An exposed phenylalanine, set among valines, prolines and several arginines, marks this site on an HxlR-family transcriptional regulator from Paenibacillaceae. Its partner here is an 83-residue minibinder.

Target sequence: MIMNANNYIPKEPVTIECNIEKTLDVIGGKWAFLVIRELFCGTRRFGELQRLIPAVSPRALTTTLRHLEEKGVLERHVFPTVPVTVEYTLTPKGEDLHHILKQMKLWAAKWT

Starting binder: SVSMKLKERLRSYIREKVSDYIDPDTMEEIAKENGIEDEEEDEDENGDGKPLFDAIIDKAAENAEDEDDEESVKEAIDKILLQ

Here is the predicted structure of the unmutated complex.
């Protein structure tokens, strides 16, 4: 076997597995990616998200939105209009997830 | 108080109206500001917000000119939730 001077593989394993777990902490909930998907299309109100994700209960949607807000994926904006209006918008951190969503769509289109 | 059939229609009204403007967290905040507390311990089944809706309906019926009239109670609900 011939070894090049720079073909040494480091002993330490790649840390991708640890980073994947951190990603799942953010997006691993049943509804998280579906919510993020709909927010790529623009700012949404709670009722719009319910209609776009008809299987989600109001409580599950609320829990998912709180979680994504806590993780900095989306922001919740309360406007002092009459009536008061609440909107959800992706942050730059949330927008950066589109690459993952795209690959999930491609995988699903091929294998399901 | 409010009949079961009327209460179901009022829950649907709140669900439709709230979802178009605010969210459950804002509705809960507004309810607390109006003296409506439904922090019951775990009796709700989870996932529909029905106990909070019923507490709002009960308060609105208290404030309504006619607690048996759907439009009268809806007006009181609007004053609580939508100003």
């Amino acid at each position: 076997m011939i070894m090049n001077a720079n073909n040494y593989i480091p002993k330490e394993p790649v840390t991708i597995e640890c980073n994947i777990e951190k990603t799942l902490d953010v997006i691993g909930g049943k509804w998280a990616f579906l919510v993020i998907r709909e927010l790529f299309c623009g700012t949404r109100r709670f009722g719009e998200l319910q209609r776009l994700i008809p299987a989600v209960s109001p409580r599950a949607l609320t829990t998912t939105l709180r979680h994504l807000e806590e993780k900095g994926v989306l922001e919740r904006h309360v406007f002092p209009t009459v009536p008061v209006t609440v909107e959800y918008t992706l942050t730059p951190k949330g927008e950066d997830l589109h690459h993952i969503l795209k690959q999930m769509k491609l995988w699903a289109a091929k294998w399901t | 108080s409010v009949s079961m059939k009327l209460k179901e229609r009022l829950r649907s009204y709140i669900r439709e109206k709230v979802s178009d403007y605010i969210d459950p967290d804002t509705m809960e905040e507004i309810a607390k500001e109006n003296g409506i507390e439904d922090e019951e311990e775990d009796e709700d089944e989870n996932g529909d917000g029905k106990p909070l809706f019923d507490a709002i309906i009960d308060k609105a019926a208290e404030n309504a000119e006619d607690e048996d009239d759907e439009e009268s109670v809806k007006e009181a609900i609007d004053k609580i939730l939508l100003q």

All structures, and all verdicts on whether a swap strengthens, weakens or maintains binding, are computed rather than measured.

At the start, binder residues 19 to 26 lie against a target surface that includes Phe46, Arg76 and Val86, while binder Leu82 rests on target Pro83. Each step alters the baseline, the best binder so far, and its swaps carry forward only if the variant ranks higher.

Problem 1. How does D25H, in the binder's second helix, fare?

Solution. It ranks lower. Asp25 forms a salt bridge with target Arg66, whereas histidine leans on target Arg76 and hydrogen-bonds to it, apparently a poor exchange in this setting.

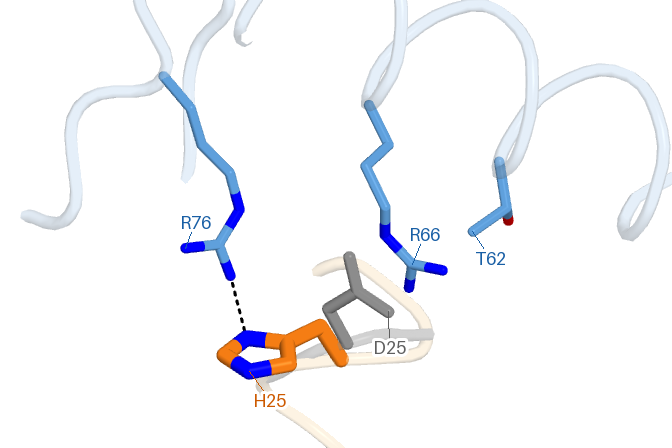
D25H, with the old side chain gray, the new one orange, and target Thr62, Arg66 and Arg76 blue. Throughout, dashed lines are the polar contacts of just the one model drawn; the text follows the consensus of the predictions, so the two can differ.

Problem 2. What follows from D25Y at the same position?

Solution. The variant is a poorer predicted binder. Tyrosine removes the charge that pairs with target Arg66, but its placement is too uncertain to reveal any new contacts.

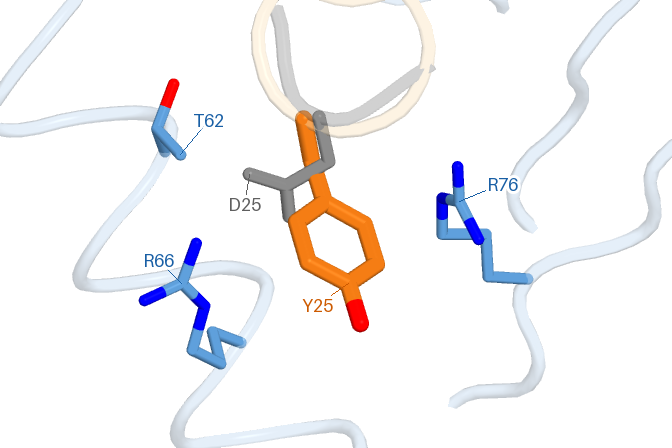
D25Y beside target Thr62, Arg66 and Arg76.

Problem 3. What does Y21M, in the first helix, do?

Solution. It is expected to reduce affinity. Like tyrosine, methionine sits against target Pro83 and makes a backbone hydrogen bond with target Val86, so the contacts leave the drop unexplained. A flat ring may cover proline better than a flexible chain.

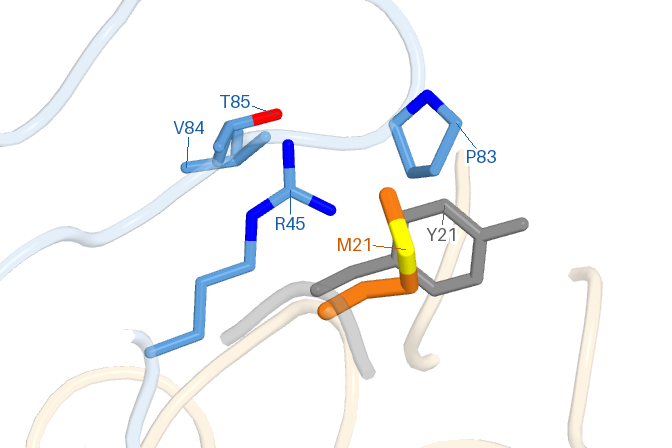
Y21M with target Arg45, Pro83, Val84 and Thr85.

Problem 4. Where does D25Q, in the second helix, rank?

Solution. About level with the baseline, so Asp25 stays. Glutamine gives up the salt bridge to target Arg66 and rests against target Arg76. The bridge thus seems dispensable, and the earlier losses here may owe more to bulky rings than to missing charge.

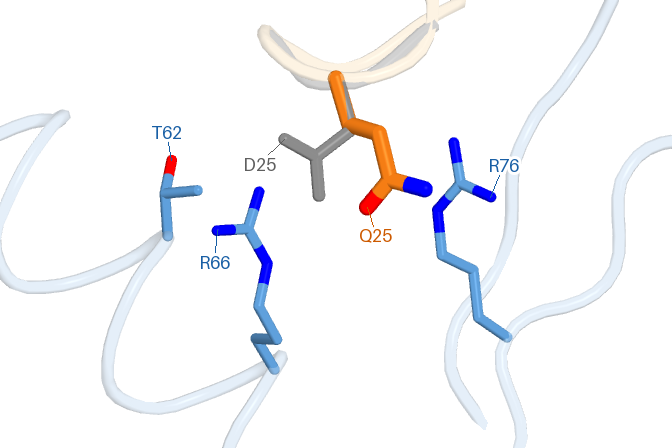
D25Q near target Thr62, Arg66 and Arg76.

Problem 5. How does the interface respond to D20Q, in the first helix?

Solution. The modelled interface improves, and Gln20 joins the baseline. A salt bridge with target Arg51 gives way to a hydrogen bond with target Arg45 that involves the backbone. The longer, neutral side chain may let this segment settle more comfortably.

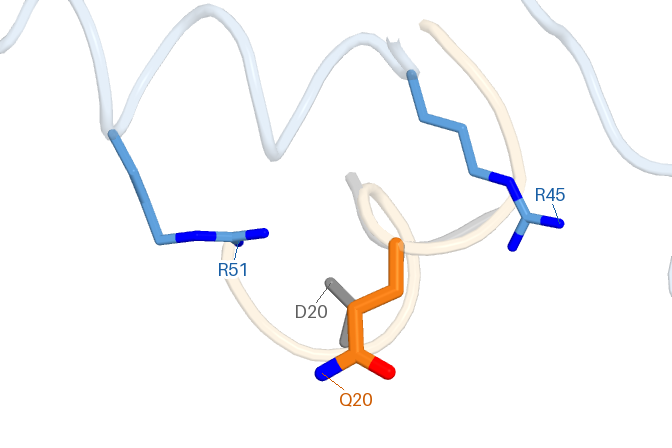
D20Q with target Arg45 and Arg51.

Problem 6. What comes of D44G, in the binder's long loop?

Solution. Predicted binding holds steady, and the swap is not kept. Aspartate and glycine both only graze target Arg59, so there seems to be little to lose at this stage.

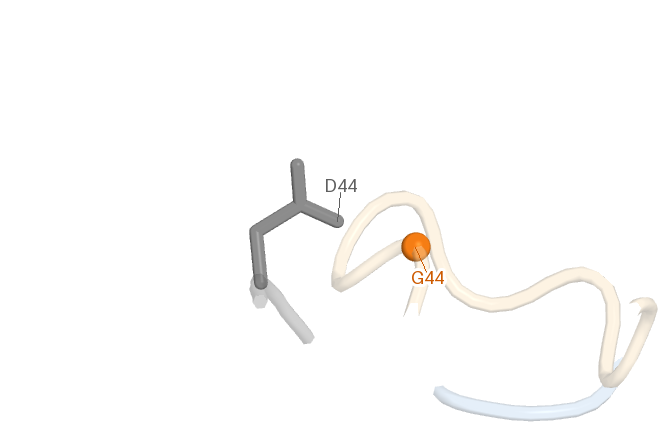
D44G, with the old binder laid onto the new pose and no target residue near enough to draw.

Problem 7. What is the effect of D23E, in the turn between the first two helices?

Solution. The design ranks far lower. Asp23 nestles against target Phe46, Val86 and Tyr88, forming a salt bridge to Arg76 and a hydrogen bond to Tyr88. The glutamate variant cannot be placed reliably. Since the charge is unchanged, the extra length probably spoils a close fit.

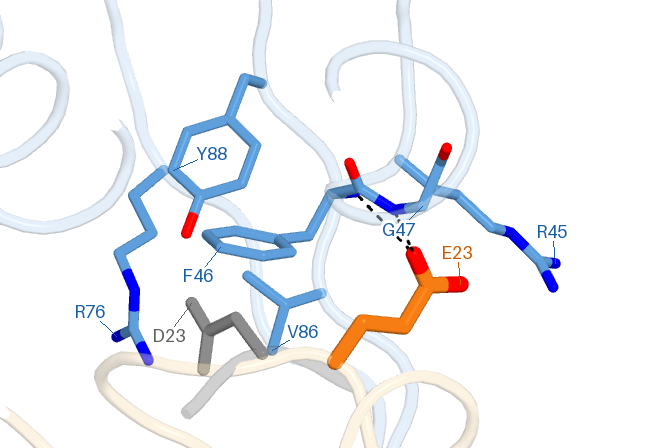
D23E among target Phe46, Arg76, Val86 and Tyr88.

Problem 8. How does L82E, in the fourth helix, compare with the baseline?

Solution. It is a much poorer predicted binder. Leu82 lies against target Pro83, and no dependable arrangement emerges with glutamate. A carboxylate is presumably ill suited to that nonpolar ring.

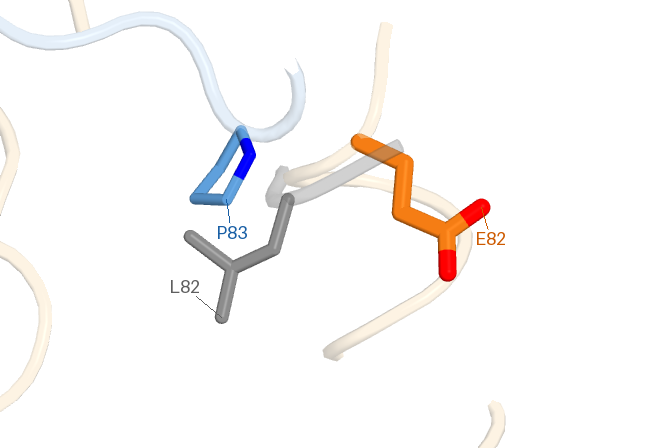
L82E by target Pro83, with the variant laid onto the earlier design's pose.

Problem 9. What happens with I22V in the turn, E45D and G47A in the long loop, and Q83D at the C-terminus?

Solution. The modelled interface deteriorates sharply. In the baseline, Ile22 touches target Val84 and Val86, Glu45 makes backbone-mediated hydrogen bonds with target Ser57 and Ala60, and binder Gly47 bonds backbone to backbone with target Arg59. Gln83 has no lasting partner. The variant's pose is uncertain, and no single swap can be blamed.

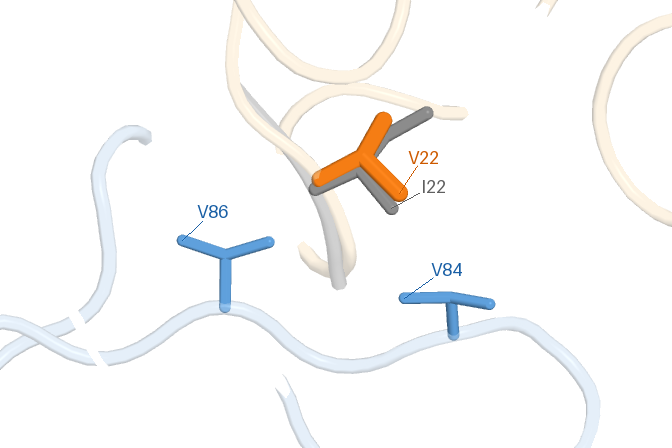
I22V with target Val84 and Val86.

Problem 10. How does Y21I in the first helix fare alongside the loop swaps D42W, G47E and D48Y?

Solution. Together they are expected to reduce affinity greatly. Asp42 and Asp48 have no regular target contacts, but the step also replaces the ring on target Pro83 and the glycine bonded to target Arg59. Either loss could matter, though without a trustworthy pose the cause stays open.

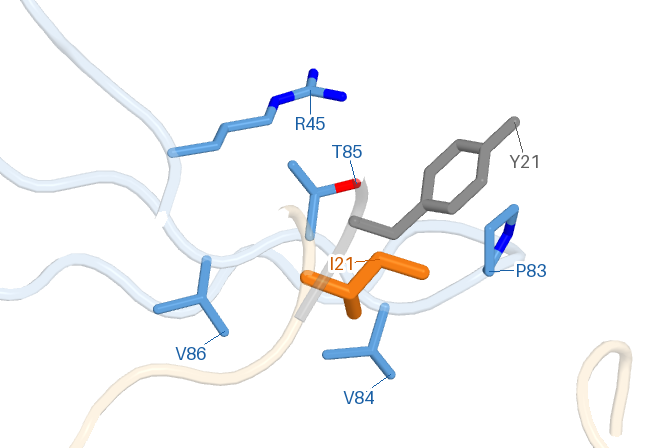
Y21I near target Pro83, Thr85 and Val86, with the variant laid onto the earlier design's pose.

Problem 11. What does G49Y, in the long loop, do to the ranking?

Solution. The variant ranks far higher and becomes the baseline. Gly49 has no stable contact, whereas tyrosine lies against target Pro58 and Arg59 and hydrogen-bonds to target Thr62. Binder Glu28 also gains a salt bridge with Arg59, although packing is lost between Asp23 and target Tyr88 and between Thr26 and target Val86. The ring plausibly anchors the loop on this second patch.

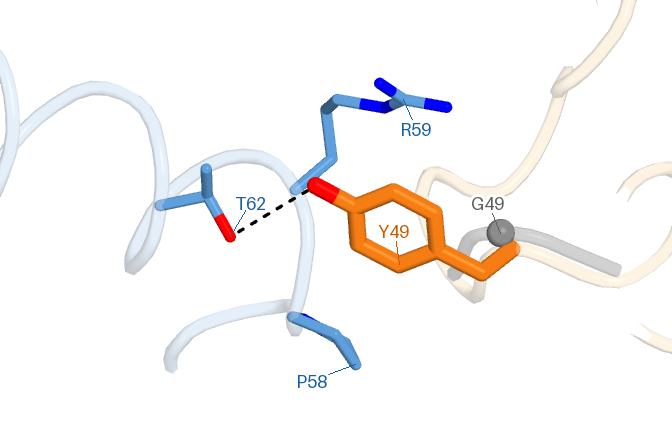
G49Y with target Pro58, Arg59 and Thr62.

Problem 12. What results from combining Y21R and I22V, around the end of the first helix, with E28D in the second helix and D44P in the long loop?

Solution. Predicted binding falls steeply. Beforehand, Tyr21 and Ile22 cover target Pro83 and Val84, while Glu28 and now Asp44 both form salt bridges with target Arg59. The variant has no reliable placement. Disturbed packing and disturbed charge pairing may both contribute, but this step cannot separate them.

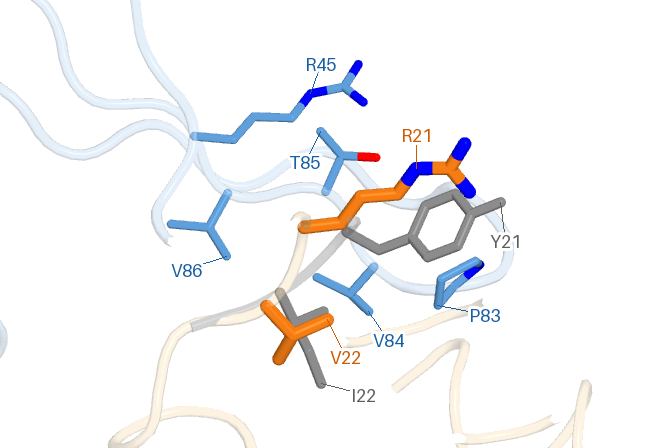
Y21R and I22V with target Arg45 and Pro83 through Val86.

Problem 13. How does the loop swap E41W turn out?

Solution. It gives a far poorer predicted binder. Glu41 pairs with target Arg59 and Arg66, while tryptophan offers only a backbone-mediated hydrogen bond to Arg59. Binder Glu28 and Gly47 also lose their links to Arg59, suggesting that the acid helps organize its surroundings.

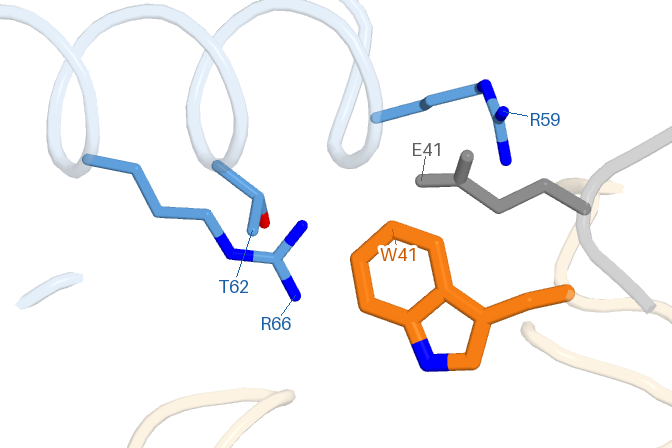
E41W beside target Arg59, Thr62 and Arg66.

Problem 14. What should be expected of T26E, in the second helix?

Solution. It ranks much lower. Threonine's hydrogen bond to target Arg76 becomes a salt bridge, but binder Glu28 loses its bridge to target Arg59. A longer acid may crowd binder Asp23, which already pairs with Arg76, or shift the helix.

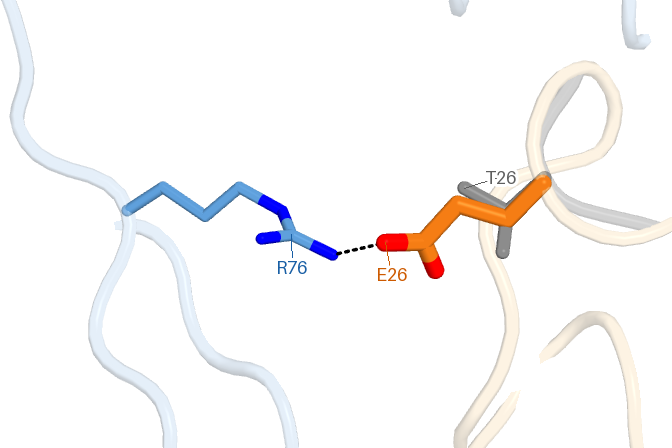
T26E with target Arg76, the old binder laid onto the new pose.

Problem 15. Where does the loop swap Y49Q leave the design?

Solution. The modelled interface deteriorates markedly. Glutamine keeps none of tyrosine's contacts with target Pro58, Arg59 and Thr62. Binder Glu28 and Gly47 let go of Arg59 too, although Thr26 again touches target Val86. A polar side chain alone seems unable to stand in for the ring.

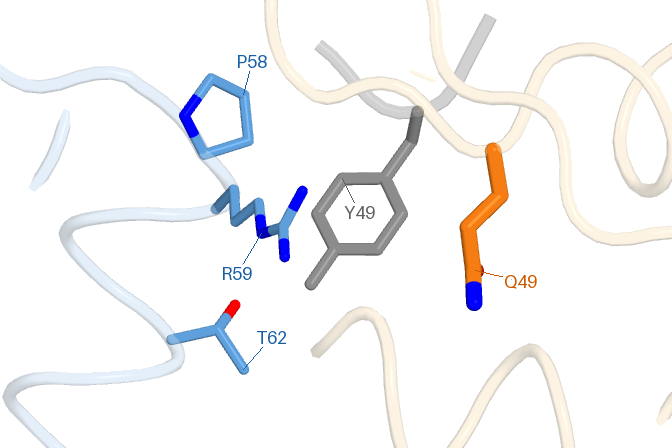
Y49Q near target Pro58, Arg59 and Thr62.

Problem 16. What is the joint effect of D25H and I30R in the second helix, E40D in the long loop and K74R in the fourth helix?

Solution. The set is expected to enhance affinity, and all four swaps enter the baseline. His25 replaces the salt bridge to target Arg66 with packing against Arg66 and Arg76 and a hydrogen bond to the latter. From previously unengaged positions, Asp40 forms a salt bridge with target Arg59 and Arg30 brushes target Val84. Position 74 still has no steady partner.

Elsewhere, binder Tyr21, Asp23 and Pro24 gain packing against target Thr85, Tyr88 and Thr62, respectively. D25H alone ranks lower in the first step, so either its effect depends on context or the other swaps outweigh it. None can take individual credit.

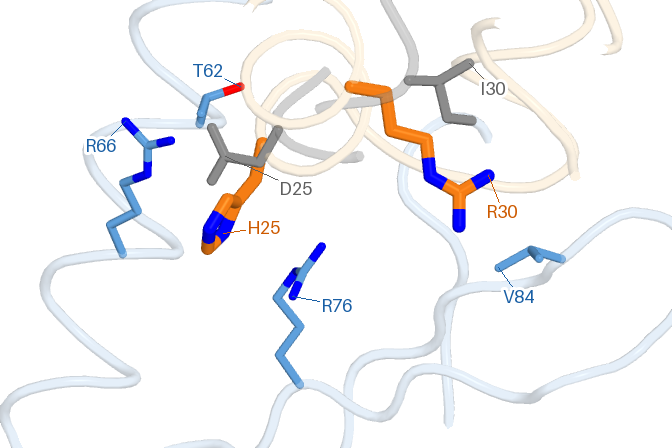
D25H and I30R with target Thr62, Arg66, Arg76 and Val84.

Problem 17. How does Y21F, in the first helix, compare?

Solution. The ranking is essentially unchanged, and Tyr21 stays. Phenylalanine preserves the packing on target Pro83 and Thr85 and the backbone bond to target Val86. Taken with Y21M, this suggests that the ring matters more than its hydroxyl.

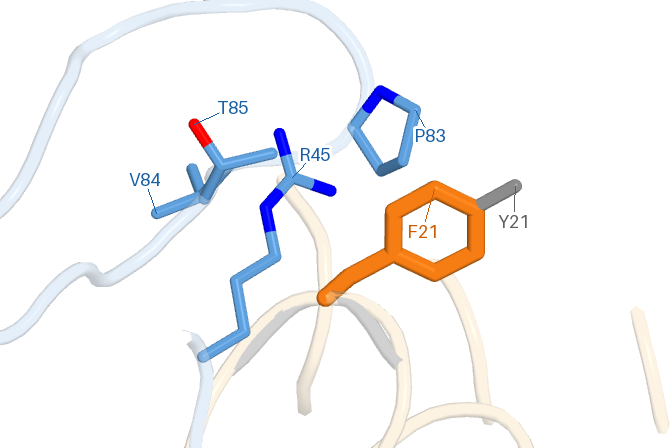
Y21F beside target Arg45, Pro83, Val84 and Thr85.

Problem 18. What does D23I do in the turn?

Solution. Expected affinity drops sharply. Isoleucine might seem to suit target Phe46 and Val86, but it cannot reproduce aspartate's polar bonds to target Arg76 and Tyr88. That is a likely cause, although the new pose is unresolved.

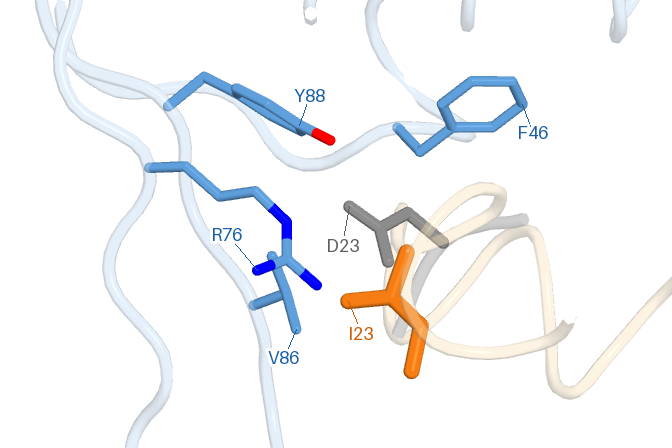
D23I among target Phe46, Arg76, Val86 and Tyr88, with the variant laid onto the earlier design's pose.

Problem 19. How does D23L fare at that position?

Solution. It ranks far below the baseline. Leucine branches differently but likewise lacks a carboxylate for target Arg76 and Tyr88, and its placement is doubtful. With glutamate also disfavored, the position appears to need both negative charge and short reach.

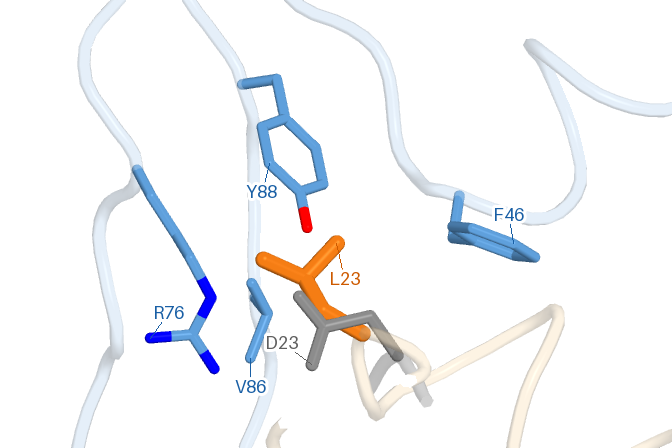
D23L with target Phe46, Arg76, Val86 and Tyr88, the variant laid onto the earlier design's pose.

The best design overall comes from step 16 and carries D20Q, D25H, I30R, E40D, G49Y and K74R. It ranks far above the start, and its interface is predicted with confidence.

Final binder: SVSMKLKERLRSYIREKVSQYIDPHTMEERAKENGIEDEDEDEDENGDYKPLFDAIIDKAAENAEDEDDEESVREAIDKILLQ

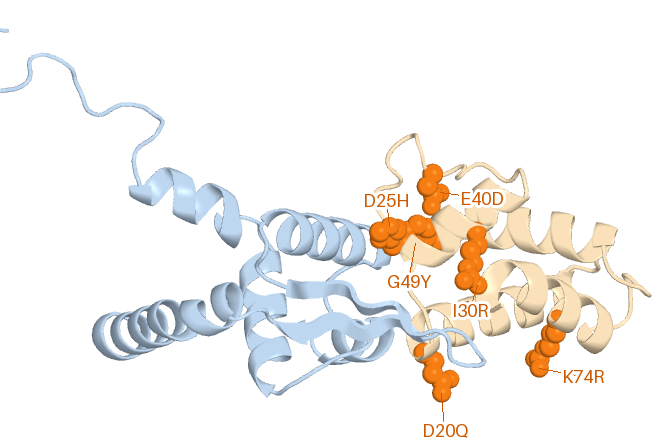
The final complex, with the target pale blue, the binder pale orange and side chains that differ from the start as orange spheres.

Around target Phe46 and Pro83, the predictions favor a closely fitted binder: aspartate at 23 for target Arg76 and Tyr88, an aromatic ring at 21, and nonpolar leucine at 82. Ile22 and Pro24 add packing, though neither is tested alone. Glutamine is preferred to aspartate at 20, and threonine to glutamate at 26, while the choice at 25 may depend on the surrounding sequence.

Around target Pro58 and Arg59, they favor tyrosine at binder position 49, with acids nearby. In the final model, binder Glu28, Asp38 and Asp40 pair with Arg59, and binder Gly47 bonds to its backbone. Glu41 is also favored over tryptophan, although its salt bridges do not appear in that model.

The predictions argue against lengthening Asp23 or making it hydrophobic, removing the rings at 21 and 49, and placing glutamate at 26 or 82. Even on this arginine-rich surface, a new salt bridge does not guarantee a better predicted binder.